# Shaping a nanobody against a Vibrio cyclic di-GMP-binding protein

The starting design is a nanobody (VHH) of 120 residues, and the modelling finds no definite way for it to sit on its target, a cyclic diguanosine monophosphate-binding protein from Vibrio. All structures and binding outcomes here are computed, and none comes from an experiment.

Target sequence: MMERRRFLRVIYQAPVTLKQGDLTFPAMVRDISLHGMLVHCEAPQSLSTDTVIEVSLQLPDSDVEINLIANIVDLKANILRLKVDHIDLESLAHLKRLVELNMGNDDMLHRDLDHLMDQDS

Starting design: QVQLQESGGGLVQAGGSLRLSCAASGSISRIYAMGWYRQAPGKEREFVAGIRLAGTTDYADSVKGRFTISRDNDTVYLQMNSLKPEDTAVYYCAASLIFNLKRPEKVAYWGQGTQVTVSS

This is the structural model for those sequences.
């Protein structure tokens, strides 16, 4: 079935910390967008896919954090597909910047952000 | 605006227990973390415990294993066991519009504080 995506997804590989209740485990981002991400991890056996997960991405060489809550869309073959449920404004601003840096084209980012703003209302 | 109402402070013997409550009301849809700070006389306000919207908890090293933070709807609780005289302080409920509650300068709302006194 054709997947309908409205947000640009960029290749980005960085470590991330995942938390659910008392569980804390590492993962590796494989791609990221303003709407979600794919992460590679060995998920703990007690991880619930019906409960939200907290994602904490510490940007290298800075004190910048991107924190968000995601729904787990899918877990297959050590790949978690995450959809953003909640993100605070400070983290969203940093996420927008991260996407911009990995697109390599400011014009594409502005067009994508304009689309996101129209959809987010 | 958000209002934070603390309760549960008081005087307790060393080794005893207290349970603090903080009820949040008002425009709470953007509160991503709630928790507790404390301030002893002559000291700076310090982080004690926090709980994030998704339920993730965090504790200061000095209270790990003795204090437990929990949430039921819009009310956050701090169960304080094995209390020590050095836990004596005014305890402040804190609410943040960002997930990181350990940044006191980014705390958006503070309660008025509740006194906890632990006698030796």
């Amino acid at each position: 079935m054709m997947e309908r995506r409205r947000f640009l997804r960029v290749i980005y590989q960085a470590p991330v910390t995942l938390k659910q209740g008392d569980l804390t485990f590492p993962a590796m981002v494989r791609d990221i967008s303003l709407h979600g991400m794919l992460v590679h991890c060995e998920a703990p056996q007690s991880l619930s896919t019906d409960t939200v997960i907290e994602v904490s991405l510490q940007l290298p060489d800075s004190d910048v954090e991107i924190n968000l809550i995601a729904n787990i869309v899918d877990l297959k073959a050590n790949i978690l597909r995450l959809k953003v449920d909640h993100i605070d404004l400070e983290s969203l601003a940093h996420l927008k910047r991260l996407v911009e840096l990995n697109m390599g084209n400011d014009d594409m980012l502005h067009r994508d952000l304009d689309h996101l703003m129209d959809q987010d209302s | 605006q958000v209002q934070l109402q603390e309760s549960g402070g008081g005087l307790v013997q060393a080794g005893g227990s207290l349970r603090l409550s903080c009820a949040a009301s008002g425009s709470i849809s953007r509160i991503y973390a709630m928790g507790w700070y404390r301030q002893a006389p002559g000291k700076e306000r310090e982080f004690v415990a926090g709980i994030r919207l998704a339920g993730t908890t965090d504790y200061a090293d000095s209270v790990k294993g003795r204090f437990t933070i929990s949430r039921d709807n819009d009310t956050v609780y701090l169960q304080m066991n094995s209390l020590k005289p050095e836990d004596t302080a005014v305890y402040y409920c804190a609410a943040s519009l960002i997930f990181n509650l350990k940044r006191p300068e980014k705390v958006a709302y503070w309660g008025q504080g509740t006194q906890v006194t632990v006698s030796s």

Residues are numbered sequentially along each chain, without an antibody numbering scheme. Every mutation is in the binder's loops, CDR1 to CDR3. Each design is built on, and compared with, the best so far, called the working design.

## CDR3 and its neighbouring loops

Design 1 makes I98Y in CDR3 and is predicted to impair binding. A branched aliphatic side chain becomes a larger aromatic one, but neither version has a reliable placement, so contacts cannot explain the difference.

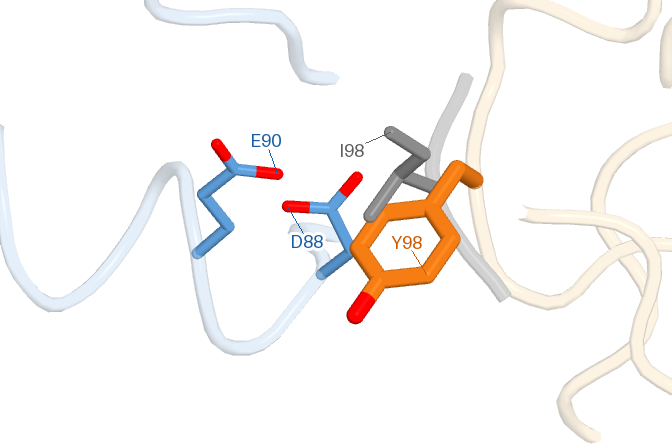
I98Y near target Asp88 and Glu90, with the old side chain in gray, the new one in orange and target residues in blue. Each close-up shows one of several predicted models, with close polar atoms joined by dashes; the text follows the consensus of the predictions, so the two can differ.

Design 2, L53T/F99W/N100H, is predicted to be damaging. It puts a small polar residue in CDR2 and enlarges adjacent side chains in CDR3. The complex remains uncertain, no mutation can be singled out, and the starting design stays.

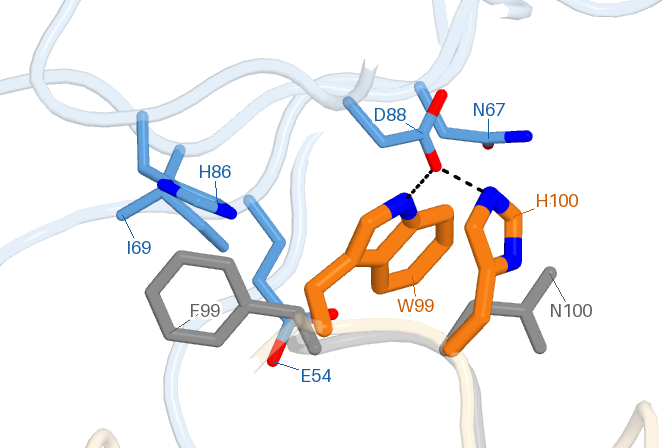
F99W/N100H near target Glu54, Asn67, Ile69, His86 and Asp88, with the old binder laid onto the new pose.

Design 3, I98L, is predicted to improve binding and becomes the working design. The nanobody now takes a definite position, with its Leu98 against target Asp88 and Glu90. Leucine has the same size as isoleucine but branches farther from the backbone, so the gain plausibly comes from shape or loop conformation.

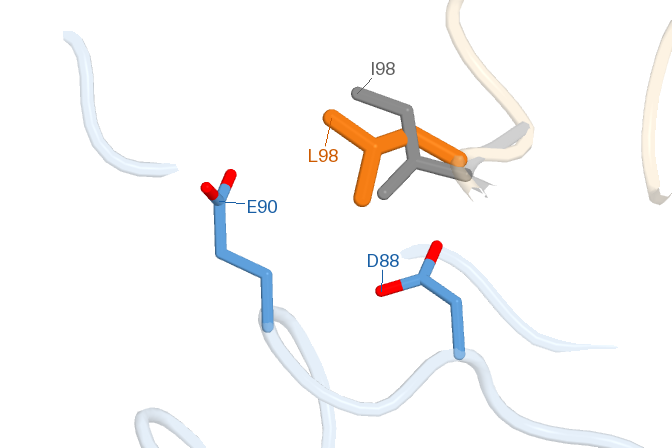
I98L beside target Asp88 and Glu90.

Design 4 carries R103N in CDR3, which is predicted to impair binding severely. The binder's Arg103 forms a salt bridge with Glu90, in a target helix. Asparagine is shorter and neutral, and losing that charge pair may be why the binder no longer settles into place.

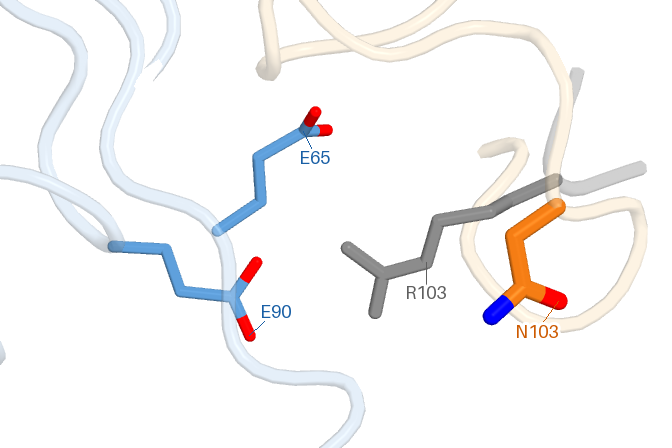
R103N with target Glu65 and Glu90.

For design 5, A54W in CDR2 is predicted to be highly damaging. The binder's Ala54 rests against Ile69 on a target strand, whereas the tryptophan version has no dependable placement. A larger hydrophobic group helps only where there is room, and an indole ring probably does not fit here.

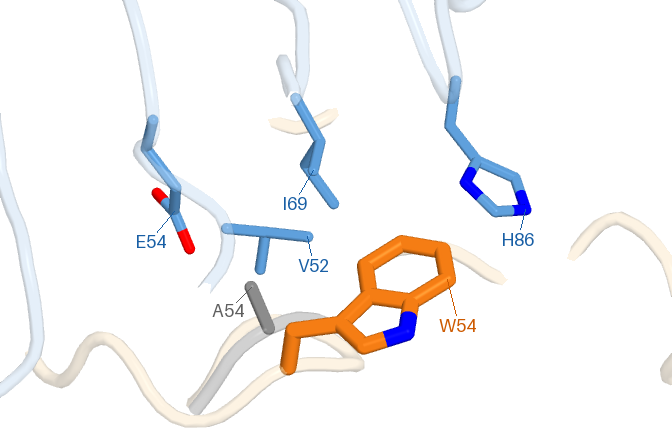
A54W laid onto the earlier design's pose, among target Val52, Glu54, Ile69 and His86.

Design 6 combines Y32G/F99L/K106D and is predicted to impair binding greatly. In the working design, Tyr32 of CDR1 lies against target His86, Ile87 and Asp88. The binder's Phe99 spans that stretch and target Asn67 to Ile69, with a backbone hydrogen bond to Asp88, while its Lys106 grazes target Glu90. The variant loses its clear placement. Removing the rings or bringing an acid near Glu90 could each contribute.

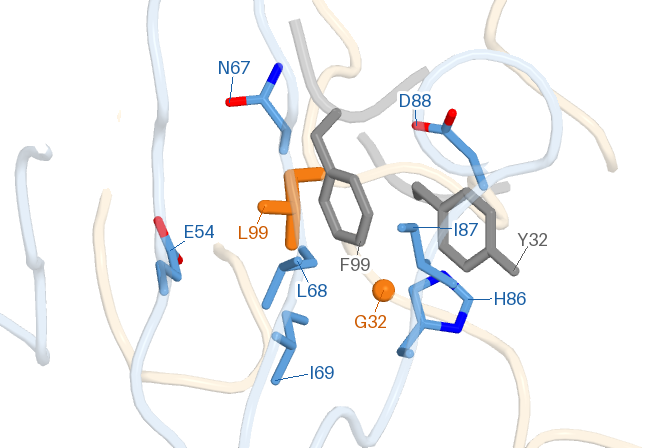
Y32G/F99L with target Glu54, Asn67 to Ile69 and His86 to Asp88.

R103H, design 7, is predicted to be damaging. The arginine that pairs with target Glu90 is gone, and the complex becomes uncertain. Histidine is shorter and mostly uncharged at neutral pH, which likely makes it a poor substitute.

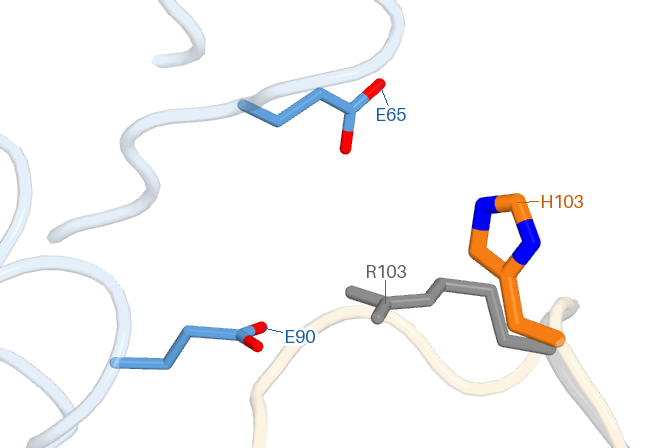
R103H near target Glu65 and Glu90.

## The acidic residues Glu54, Glu65 and Glu90 of the target

Design 8 makes T56N in CDR2 and is predicted to impair binding sharply. The binder's Thr56 both touches and hydrogen-bonds to Glu54 on a target strand. Asparagine can also donate hydrogen bonds, yet no reliable complex emerges, suggesting that threonine's shape and hydroxyl position matter beyond polarity alone.

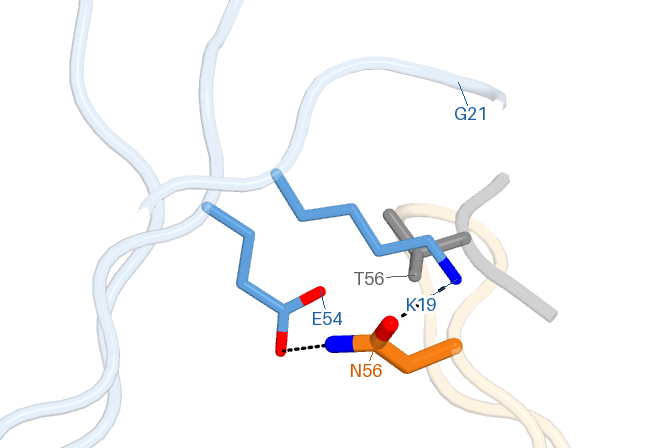
T56N with target Lys19, Gly21 and Glu54.

Y32L/R52N/N100F, design 9, is predicted to be very damaging. Beforehand, the binder's Tyr32 covers target His86 to Asp88, its Arg52 in CDR2 forms a salt bridge with Glu54, and its Asn100 hydrogen-bonds to Glu65. The mutations remove a ring, a charge and a polar amide respectively. The placement becomes doubtful, and their effects cannot be separated.

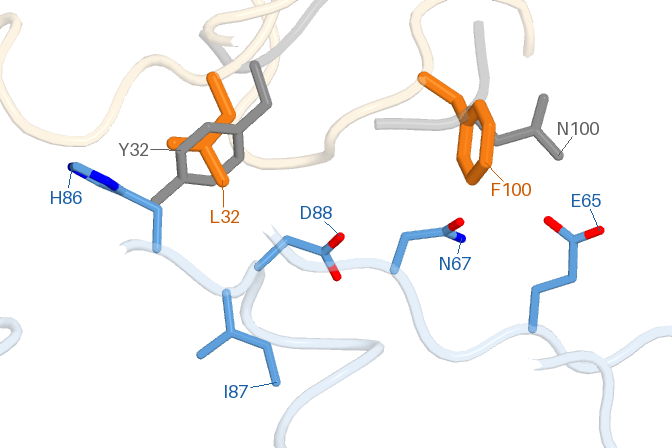
Y32L/N100F with target Glu65, Asn67 and His86 to Asp88.

In design 10, R103S is predicted to impair binding. Serine has neither the reach nor the charge to replace the salt bridge to target Glu90, and the binder's position is unresolved. Together with asparagine and histidine, it suggests that this site needs a long, positive side chain.

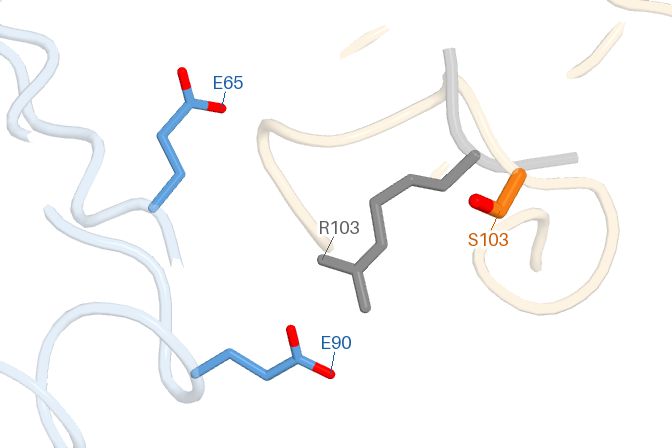
R103S alongside target Glu65 and Glu90.

## Around the target's Asp88 loop

Design 11 introduces L97R in CDR3 and is predicted to be advantageous, so the working design now carries L97R/I98L. Old and new side chains alike only brush target Asp88, so direct contact does not explain the gain. Extra positive charge may suit this acidic neighbourhood.

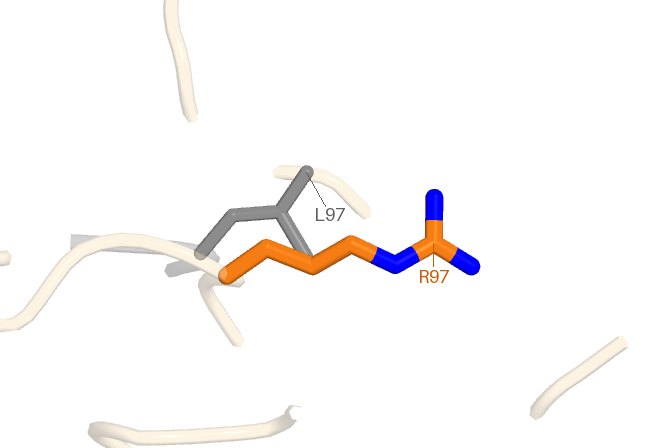
L97R, with no target residue close enough to be drawn.

Design 12, R30S/L98I/R103Y, is predicted to impair binding heavily. The binder's Arg30, in CDR1, only skims target Ile87 and Leu89, but its Leu98 lies against Asp88 and Glu90, and its Arg103 pairs with Glu90. The variant has no settled position. Earlier designs cast suspicion on the changes at 98 and 103, while the effect of R30S is unknown.

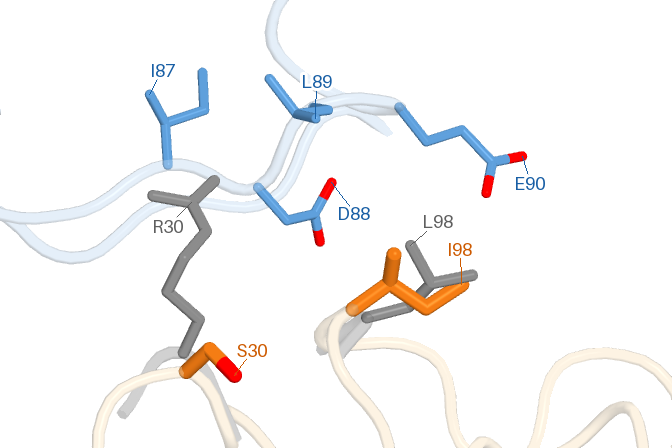
R30S/L98I with target Ile87, Asp88, Leu89 and Glu90.

With Y32H/L98Y/F99Y, design 13 is predicted to be severely damaging. The original residues all meet target Asp88, and the binder's Phe99 also reaches Asn67 and Ile69 on a target strand. Each replacement adds a polar group to this packed region, which might explain why no clear complex forms, though none is tested alone here.

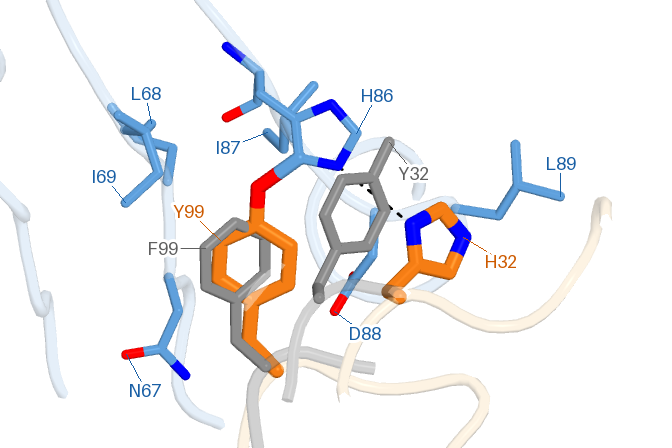
Y32H/F99Y with target Asn67 to Ile69 and His86 to Leu89.

Design 14 makes L98Y alone and is predicted to impair binding greatly. Leucine's fit against target Asp88 and Glu90 gives way to an uncertain placement. With the surrounding loops as they stand, the larger ring seems hard to accommodate.

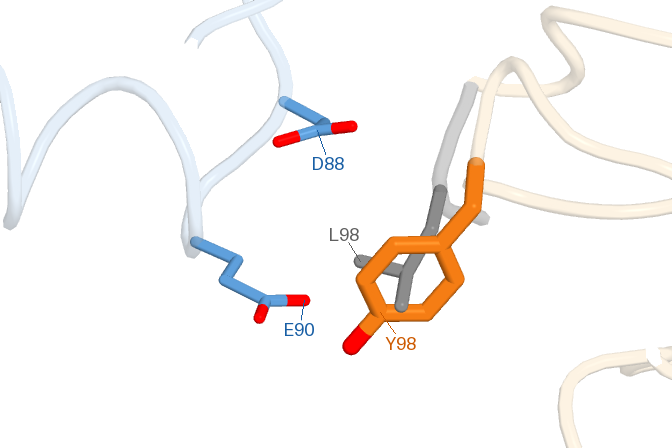
L98Y next to target Asp88 and Glu90.

## CDR2 and the target's strands

G55R in CDR2, design 15, is predicted to be damaging. The binder's Gly55 has no consistent contact, and arginine gains only a glancing one with target Gly21. Meanwhile the binder's Arg52 comes close to target Lys19, and repulsion between these positive charges may outweigh the new contact.

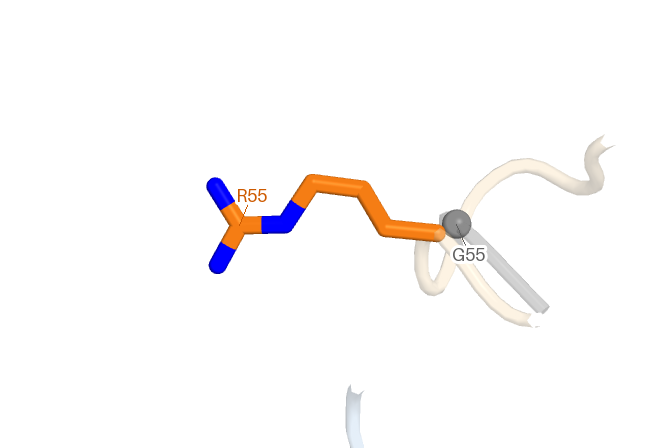
G55R, with no target residue near enough to be shown.

Design 16, R52L, is predicted to impair binding drastically. The binder's Arg52 lies along target Glu54 and forms a salt bridge with it. Leucine offers a nonpolar surface but no partner for the carboxylate, a likely reason that the placement becomes unreliable.

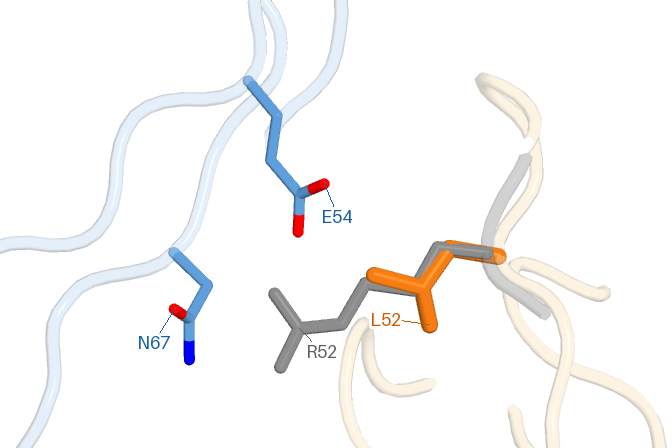
R52L with target Glu54 and Asn67.

## The target's His86 to Glu90 stretch

Design 17 joins R97N/L98Y/K106R and is predicted to be highly damaging. In the working design, Arg97 brushes target Asp88, Leu98 meets Asp88 and Glu90, and Lys106 now forms a salt bridge with Glu90. The variant keeps a positive charge at 106, drops one at 97 and has no definite position. L98Y could account for this, as design 14 suggests, but the others may contribute.

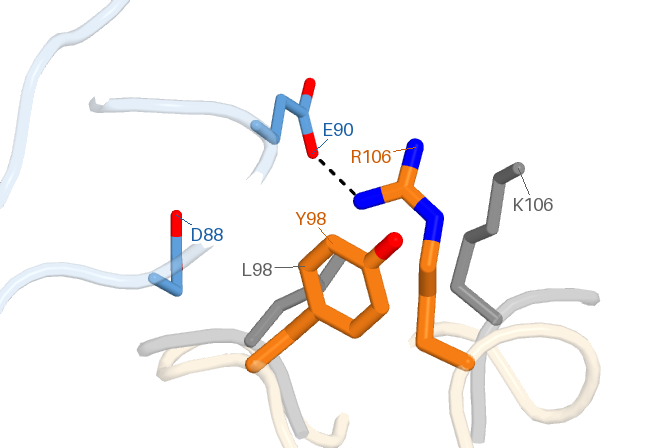
L98Y/K106R beside target Asp88 and Glu90.

Design 18 joins Y32I/G55R/L98Y and is predicted to improve binding greatly, becoming the working design. The binder's Ile32 keeps tyrosine's contacts with target His86 and Asp88 and adds Ile87. Its Tyr98 takes leucine's place against Asp88 and Glu90, and its Arg55 lightly touches Gly21, where glycine had no steady contact.

Unmutated residues shift too. The binder's Ser29 gains a backbone hydrogen bond to target His86. Its Ala54 leaves Ile69, meets Val52 and forms a backbone-to-backbone hydrogen bond with Gly21, while its Phe99 releases His86 and Ile87.

G55R and L98Y are each predicted to be damaging alone, so their effects appear to depend on context. The smaller residue at 32 may let the loops reseat around Tyr98, but Y32I is never tested alone, and the credit belongs to the combination.

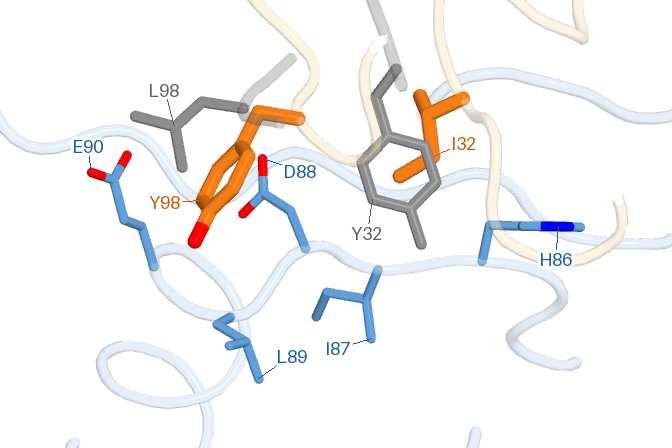
Y32I/L98Y with target His86 through Glu90.

## The whole interface

Design 18 is the best overall. It carries Y32I/G55R/L97R/I98Y relative to the start, has a confidently modelled interface and is predicted to bind far better.

Final design: QVQLQESGGGLVQAGGSLRLSCAASGSISRIIAMGWYRQAPGKEREFVAGIRLARTTDYADSVKGRFTISRDNDTVYLQMNSLKPEDTAVYYCAASRYFNLKRPEKVAYWGQGTQVTVSS

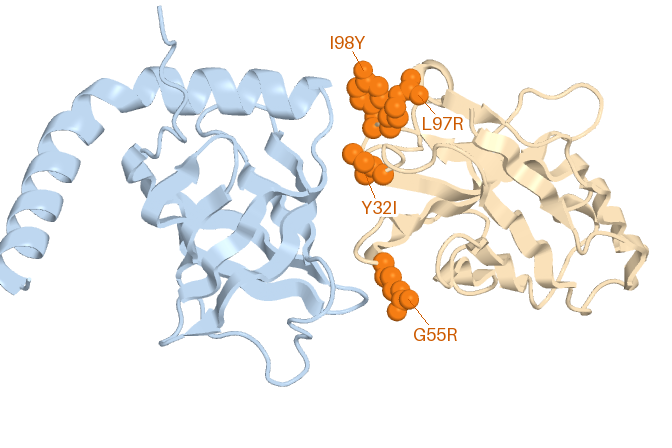
The whole final complex, with the target in pale blue, the binder in pale orange and side chains that differ from the start as orange spheres.

The predictions favor a binder that meets this target's glutamates with long, positive side chains: Arg52 for target Glu54 and Arg103 for target Glu90. In CDR2 they also favor threonine at 56, hydrogen-bonding to Glu54, and a small residue at 54, where the backbone approaches target Gly21.

Packing carries much of the remaining modelled interface. The binder's Phe99 lies on target Glu54 and Asn67 to Ile69, with a backbone hydrogen bond to Asp88, and its Leu53 meets Ile69 and His86. Its aliphatic Ile32 covers His86 to Asp88, while its Tyr98 rests on Asp88 and Glu90. Tyrosine at 98 is favored only alongside Ile32 and Arg55, and otherwise leucine fares best among the residues tried.

The predictions argue against removing the charge at binder positions 52 or 103, putting a bulky ring at 54, or exchanging Thr56 for asparagine. Keeping Phe99 is prudent, although its replacements appear only with other mutations. Positions 32, 55 and 98 are best judged together.